# Mutating a nanobody against the methionine sulfoxide reductase MsrB

Bacterial peptide methionine sulfoxide reductase MsrB posed a mixed chemical problem. At the site studied here, aromatic and sulfur-containing side chains lay among arginines, an aspartate and loops with exposed backbone. A binder had to cover the nonpolar surface while leaving the polar groups either paired or in water.

Target sequence: MTDSASGYDLTPLTPEKVSELAAGLTAEERSVLLDHGTERPFCGTLLDNKKSGTYHCRLCDLPLFSSAAKFDSGTGWPSFFQPFDPAHIRYLEDSSLGMVRTEIRCPRCDSHLGHVFPDGPAPTGQRYCLNSIAMVFREQG

Starting nanobody sequence: QLQLVESGGGLVQAGGSMRLSCAASRNVDDYYMGWHRQAPGKQRELVAKIEDDETDYADSVKGRFTISRDNTKNTVYLQMNSLKVEDTAVYYCAALEADPMGMYWGQGTQVTVSS

The predicted pose of the binder on its target:
Amino acid sequence: MTDSASGYDLTPLTPEKVSELAAGLTAEERSVLLDHGTERPFCGTLLDNKKSGTYHCRLCDLPLFSSAAKFDSGTGWPSFFQPFDPAHIRYLEDSSLGMVRTEIRCPRCDSHLGHVFPDGPAPTGQRYCLNSIAMVFREQG
Amino acid sequence: QLQLVESGGGLVQAGGSMRLSCAASRNVDDYYMGWHRQAPGKQRELVAKIEDDETDYADSVKGRFTISRDNTKNTVYLQMNSLKVEDTAVYYCAALEADPMGMYWGQGTQVTVSS
């Protein structure tokens, strides 16, 4: 079964479907999601978003984070202390440059999202740090 | 690994001034450098940041605090003037590595402003 506990289908998208969705991306969006780019700090449109709702993967629309987990980290990127559903984030360990760093990706479309660090707040101690451009905010209400 | 060491904290009377220094173990020209602070019972907050010559400040400190850097000494400074009791906190130097969004933190230096 490829459904998450929250009821979302996590079956990886076919290459054809990924290509179809990617055709709608701007060059900047493609640079981050598909080419592992990082947007400049303090420039992203979702950094200061205080609205209640859910942050979804820009490419495939999987929910990734809830506004309830968002916090001000001072890092210049939107930051969350836990995902919407633990199964909605794929983790890849990166130890280059002498620091252990964990890349996070969407498990359904494999888009690059950002990184997670152990310098976050209670309750999890985690800082999920996301490119704003990798997400679409869907307001509750 | 990049190491950051703060100095210059201590006890100061309200209305006074103090300068914090942050010595980096190597060149930091390509980092976003900043000062954060954490008062008792509060979350850590960004106070000031500098990238190249571009500076920015939290509203609570604008006009009173100045961040600067001396790249020949790999050192970042925070000049704090007109200090208030509310500025009492542990002050941390931080270096932001934009890719992959990593933060390097100093050990912190205590600033205590007495009335």

All structures and effects below came from a structural model, so they are plausible predictions that no measurement has verified. Numbering is sequential along each chain and follows no antibody scheme.

At the start, the binder's third variable loop, CDR3, set M101 against target T38, W77, G114, F117, C129, L130 and N131. Binder Y32 in CDR1 rested on target P41, and binder E51 in CDR2 formed a salt bridge with target R40. Each mutant was made from and compared with the parent, the best design up to that point.

## Mutant 1: D to S at position 99, Y to R at position 104

These CDR3 mutations were predicted to destabilize the complex. Binder D99 had only grazed target T38 and R101, whereas binder Y104 had lain against target M99 and hydrogen-bonded to target R101. The new arginine may have repelled that target arginine, but the mutant could not be placed reliably.

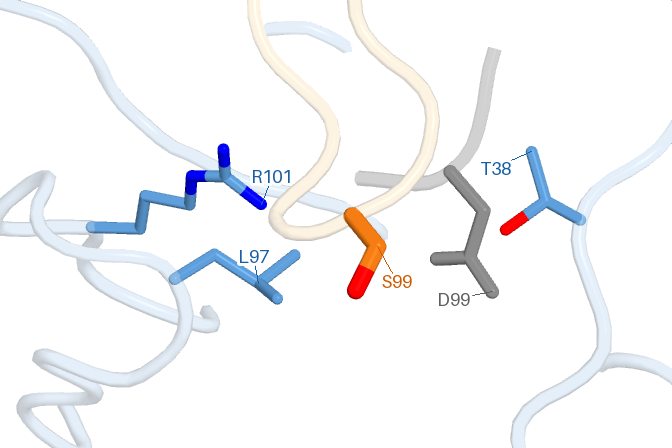
D to S at position 99, overlaid on the parent's pose near target T38, L97 and R101, with the old side chain gray, the new one orange and target residues blue. The close-ups each come from a single predicted structure, whose polar contacts are dashed; the text goes by what most predictions agree on, which may be fewer bonds.

## Mutant 2: D to Q at position 99, M to Y at position 101

Predicted affinity decreased, and no dependable binding geometry emerged. Binder M101 had fitted among target W77, F117 and C129, where a rigid phenol ring may suit less well than a flexible thioether. The glutamine's share was not isolated.

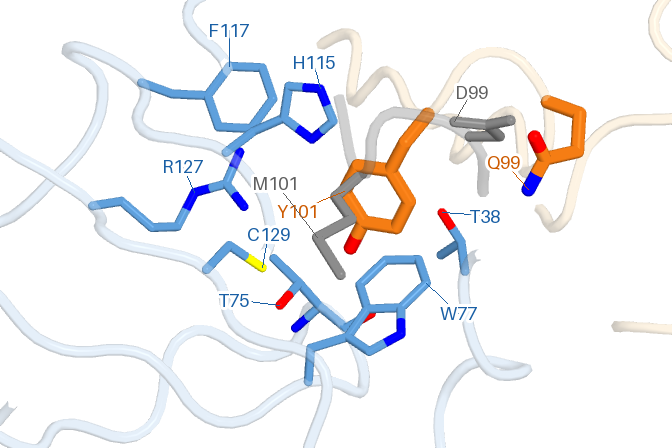
M to Y at position 101 and D to Q at position 99, overlaid on the parent's pose near target W77, F117 and C129.

## Mutant 3: P to S at position 100

This CDR3 mutation was predicted to stabilize the complex greatly, and the mutant became the parent. Proline had leaned on target R101 and H115, with a backbone hydrogen bond to H115. Serine stayed against target R101 and made its backbone bond there instead. Other contacts disappeared, including the salt bridge from binder E97 to target R101, so the contacts alone did not explain the gain. Removing proline's ring frees a backbone NH and may have let the loop relax.

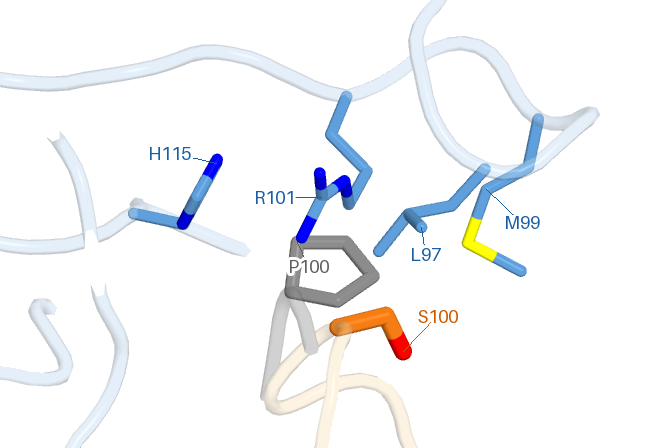
P to S at position 100, with target M99, R101 and H115.

## Mutant 4: E to I at position 51, M to R at position 103

The mutant was inferior by the score. Binder E51 by then only brushed target R40, and isoleucine settled on target F42. In CDR3, arginine traded methionine's contact with target T75 for a hydrogen bond to the target S73 backbone and a salt bridge with target D119. It also approached the like charge of target R127, while binder L96 and A98 left target P41. These costs may have outweighed the new bonds.

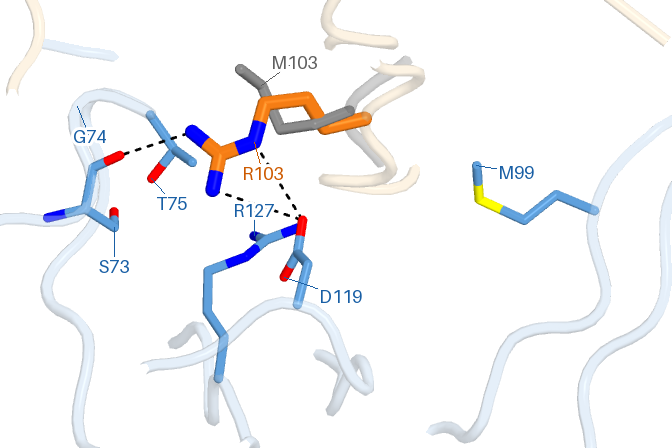
M to R at position 103, with target S73, T75, D119 and R127.

## Mutant 5: Y to R at position 32, S to N at position 100, M to Q at position 101, Y to F at position 104

Predicted affinity fell sharply, and the binding mode became uncertain. Binder Y32 had covered target P41 and F42 and hydrogen-bonded to target R40. Losing that ring and putting a polar amide in place of binder M101 were both plausible costs.

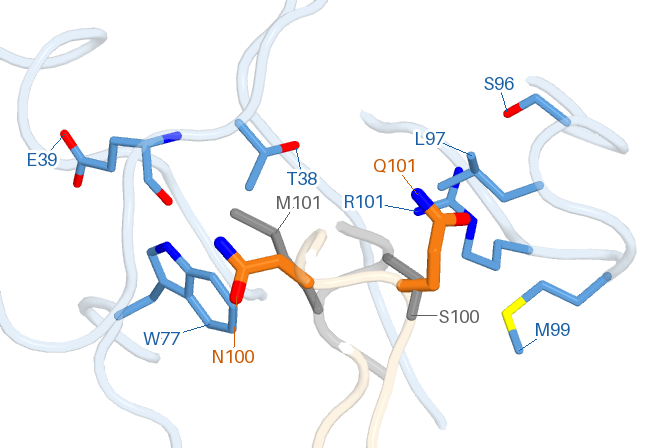
M to Q at position 101 and S to N at position 100, overlaid on the parent's pose near target T38, W77 and R101.

## Mutant 6: V to T at position 28

This CDR1 mutation left predicted affinity essentially unchanged, and the parent was kept. Neither valine nor the similarly shaped threonine made persistent contact with the target.

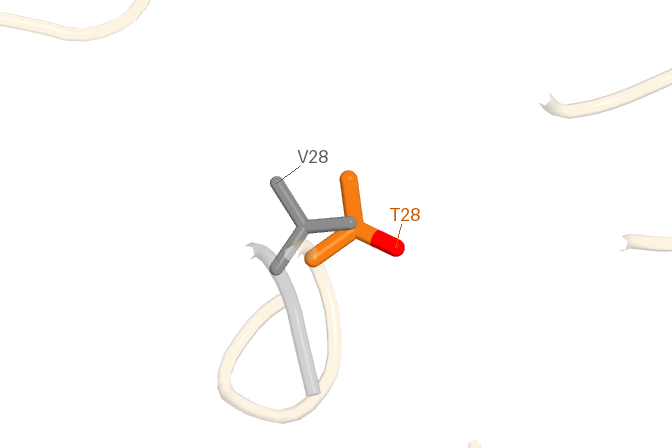
V to T at position 28, with no target residue close enough to draw.

## Mutant 7: Y to F at position 32, L to Y at position 96, E to V at position 97, M to W at position 101

Together these were predicted to destabilize the complex severely, leaving no trustworthy placement. Binder L96 and M101 had both touched target W77, and large rings at these positions may have crowded it. Phenylalanine also lacked the hydroxyl of binder Y32, a residue that had bonded to target R40.

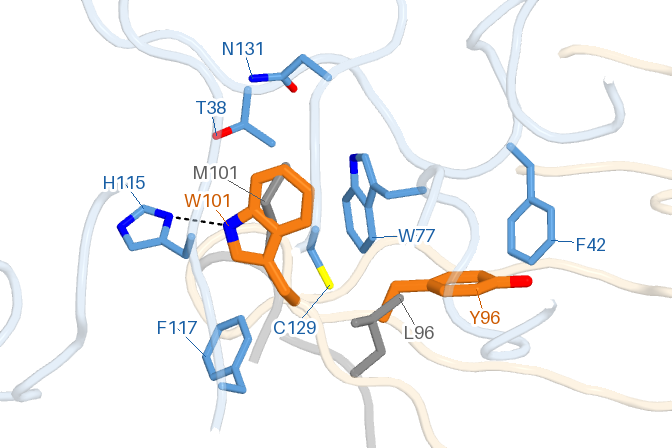
M to W at position 101 and L to Y at position 96, with target F42, W77, F117 and C129.

## Mutant 8: V to T at position 28, E to I at position 51, A to L at position 98, M to R at position 103

Predicted affinity increased, and all four mutations were carried forward. Binder I51 and R103 repeated their contacts from mutant 4, while L98 in CDR3 offered target P41 a larger nonpolar side chain. Binder Y32 gave up its bond to target R40, reached target W77 and hydrogen-bonded to the target T75 backbone. Binder E97 regained its salt bridge with target R101.

Only T28 and L98 distinguished this binder from mutant 4. Since threonine had been neutral alone, leucine was the likelier reason the combination worked.

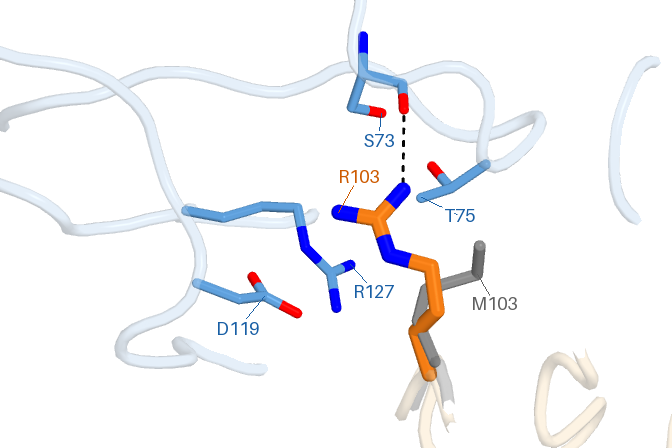
M to R at position 103, with target S73, T75, D119 and R127.

## Mutant 9: E to I at position 97, G to Y at position 102

By the score, this CDR3 pair was far inferior. Both new side chains touched target M99, and tyrosine also met target R101 and F117, where glycine had made little contact. However, the salt bridge to target R101 vanished, as did binder Y32's bond to target T75 and binder L98's contact with target P41. The added packing apparently did not compensate.

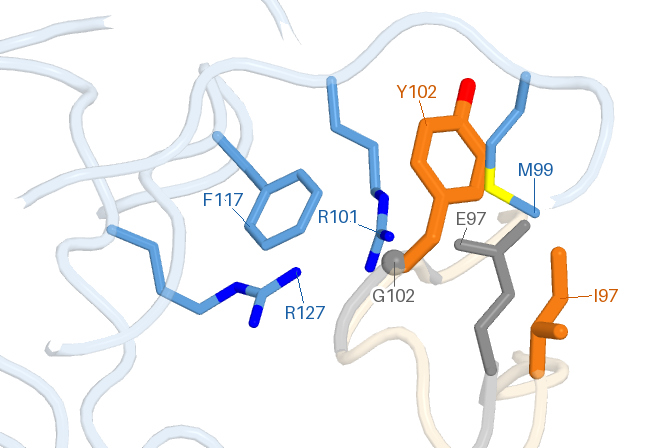
G to Y at position 102 and E to I at position 97, with target M99, R101 and F117.

## Mutant 10: I to L at position 51, D to S at position 52, D to N at position 99, G to D at position 102

A large decrease in predicted affinity followed, with no reliable pose. Serine could not reproduce the salt bridge from binder D52 in CDR2 to target R40, and replacing binder G102 may have strained CDR3. Binder I51's contact with target F42 and D99's backbone bond to target T38 were also at stake.

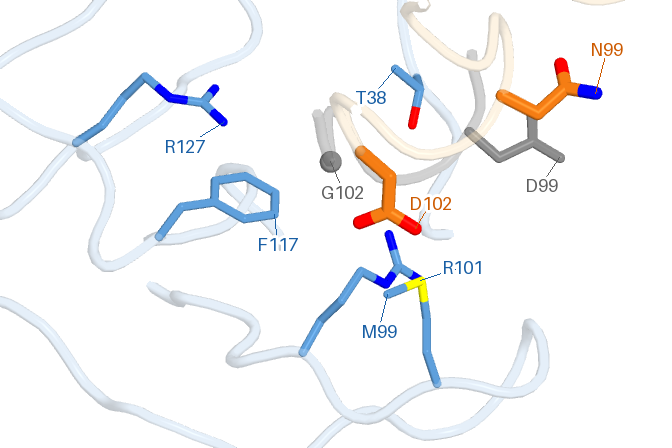
G to D at position 102 and D to N at position 99, with target T38, F117 and R127.

## Mutant 11: L to G at position 98

This single mutation was predicted to destabilize the complex strongly, and the binder's position became uncertain. Glycine removed the side chain that had rested on target P41 and probably loosened CDR3 as well.

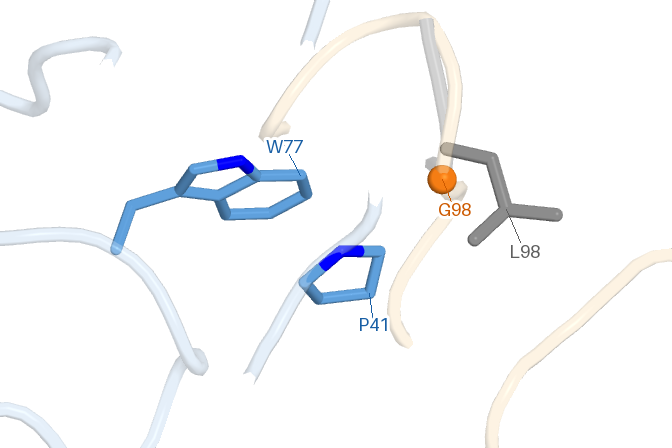
L to G at position 98, with target P41 and W77.

## Mutant 12: Y to V at position 32, E to D at position 97

Predicted affinity dropped steeply. Binder Y32 had spanned target P41, F42, T75 and W77, but valine held no lasting contact. Aspartate kept glutamate's charge yet lost the salt bridge to target R101 and only skimmed target W77. Both replacements seemed too short for their roles.

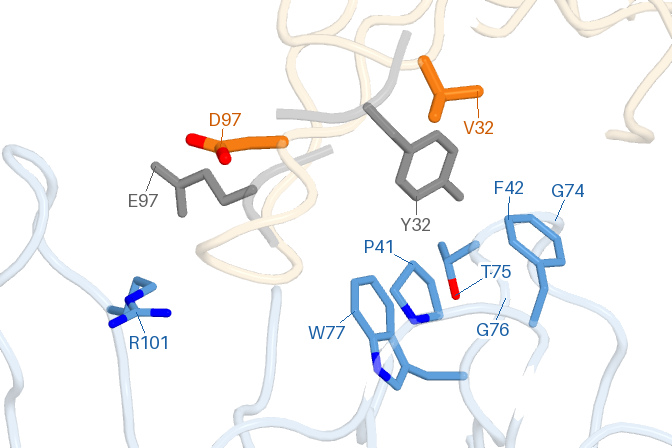
Y to V at position 32 and E to D at position 97, with target P41, F42, W77 and R101.

## Mutant 13: E to S at position 97

Serine here was far inferior by the score and gave no dependable pose. Loss of the salt bridge to target R101 was the likely cause. Mutant 3 had improved while losing that bridge but keeping glutamate, so its value may depend on the surrounding loop.

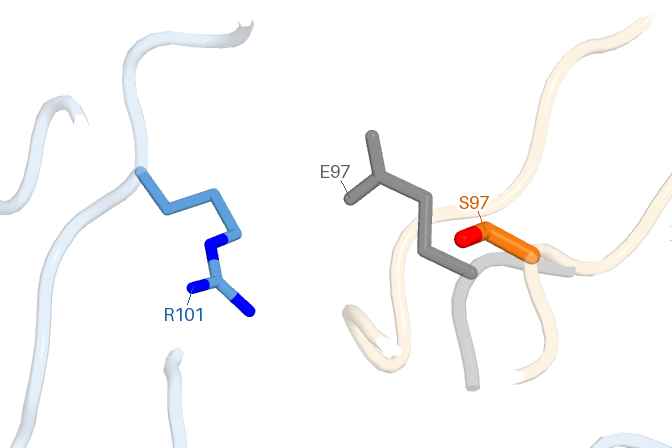
E to S at position 97, with target R101.

## Mutant 14: D to E at position 52, L to I at position 96, M to D at position 101, Y to S at position 104

The set was predicted to destabilize the complex greatly, and its geometry was unresolved. In the parent, binder D52, L96 and Y104 had contacted target R40, T75 and M99, respectively. A carboxylate in the largely nonpolar surroundings of binder M101 was the most obvious suspect, though it was not tested alone.

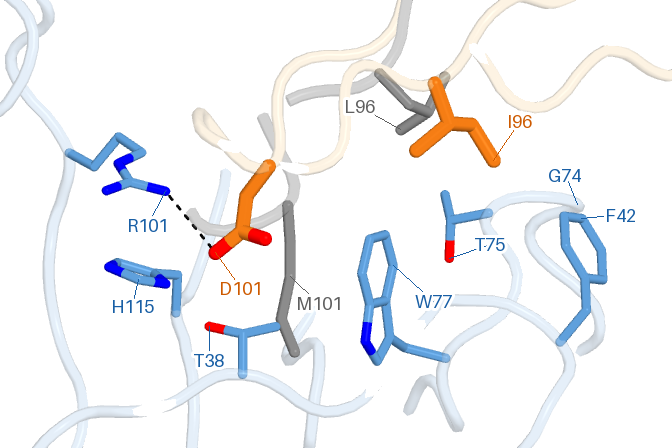
M to D at position 101 and L to I at position 96, with target T38, T75 and W77.

## Mutant 15: I to Q at position 51, S to D at position 100, R to K at position 103, Y to A at position 104

Predicted affinity decreased greatly, without a credible placement. The mutations stripped nonpolar surface facing target F42 and M99 and added a charge near target R101 and H115. Lysine may also have failed to link target S73 and D119 as arginine had.

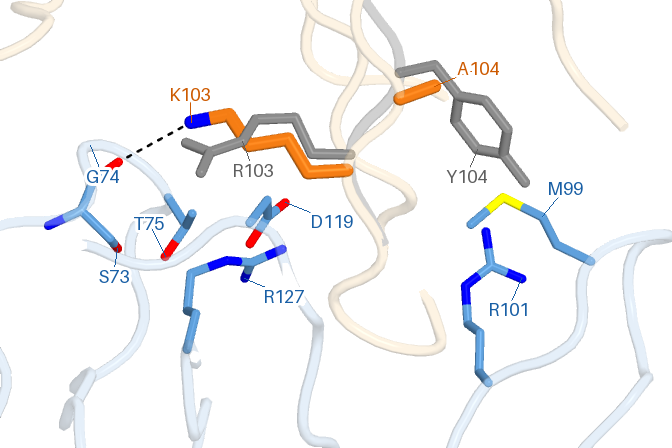
R to K at position 103 and Y to A at position 104, with target S73, M99 and D119.

## Mutant 16: Y to V at position 32, M to G at position 101

This mutant proved far inferior by the score. Glycine preserved the backbone hydrogen bond to target R127 but none of methionine's packing, and valine scarcely reached target P41. Binder R103 also lost its salt bridge with target D119. The backbone bond appeared insufficient without the large side chains.

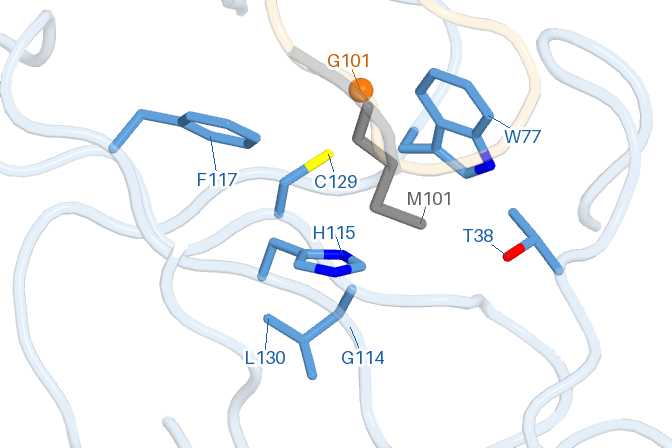
M to G at position 101, with target W77, F117, C129 and L130.

## Mutant 17: I to D at position 51

Aspartate was predicted to destabilize the complex severely, and no reliable pose was found. It probably made a poor partner for target F42, which isoleucine had touched. Earlier parents had tolerated glutamate here, so its shorter reach or the changed background may have mattered alongside charge.

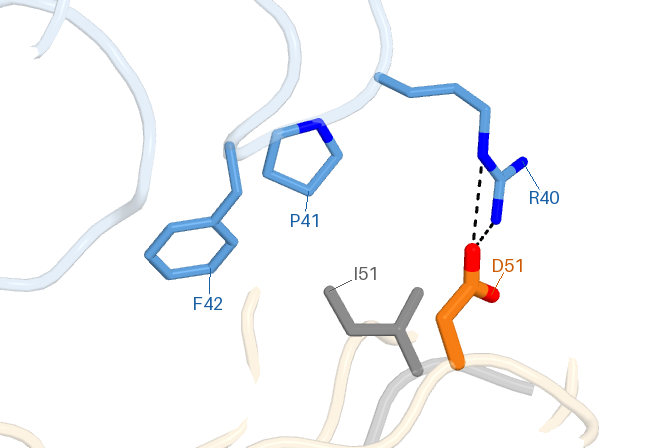
I to D at position 51, with target R40, P41 and F42.

## Mutant 18: E to R at position 54, L to I at position 96

Predicted affinity increased, and the mutant became the parent. Binder L96 had touched target T75, whereas I96 lay against target W77. Binder R103 gained packing on target T75, and binder Y32 left target W77. Neither residue at position 54 in CDR2 made steady target contact. Repacking may explain the gain, although an indirect effect of the charge reversal could not be excluded.

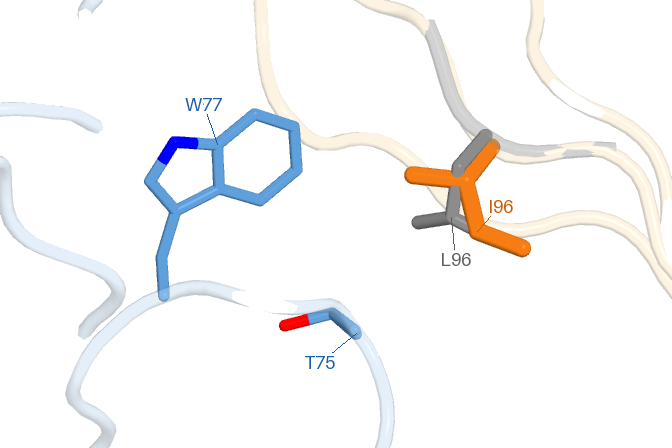
L to I at position 96, with target T75 and W77.

## What MsrB asks of a binder

Mutant 18 was the best design overall, far superior to the start by the score and with a confidently modelled interface. It retained the introduced residues T28, I51, R54, I96, L98, S100 and R103.

Final sequence: QLQLVESGGGLVQAGGSMRLSCAASRNTDDYYMGWHRQAPGKQRELVAKIIDDRTDYADSVKGRFTISRDNTKNTVYLQMNSLKVEDTAVYYCAAIELDSMGRYWGQGTQVTVSS

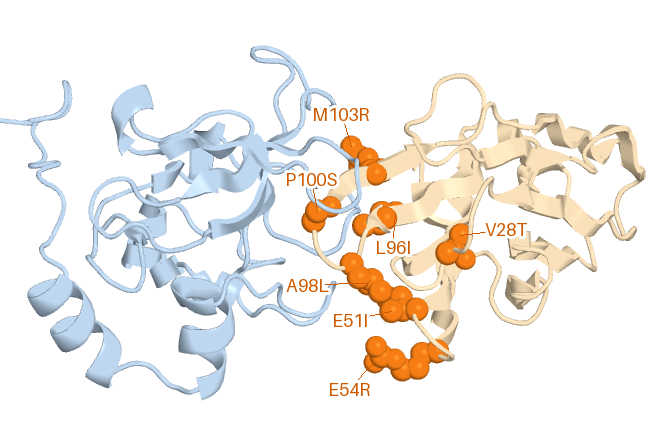
The final complex, with the target pale blue, the binder pale orange and side chains that differ from the start as orange spheres.

The predictions favored a flexible, nonpolar methionine at binder position 101, set among target W77, F117 and C129, with serine preferred over proline just before it. They also favored covering the neighboring nonpolar patch: binder Y32 on target P41 and F42, binder I51 on target F42, binder L98 on target P41 and binder I96 on target W77. Around this packing, the preferred designs paired binder D52 with target R40, binder E97 with target R101 and binder R103 with target D119. Binder I51 and R103 were part of an improvement only when T28 and L98 accompanied them.

The clearest things to avoid, each tested alone, were aspartate at binder position 51, serine at 97 and glycine at 98. Every mutant that replaced binder Y32, D99, M101, G102 or Y104 also fared worse, though always alongside other mutations. Overall, the predictions favored fitted nonpolar side chains and charges long enough to reach their partners over added bulk that displaced existing contacts.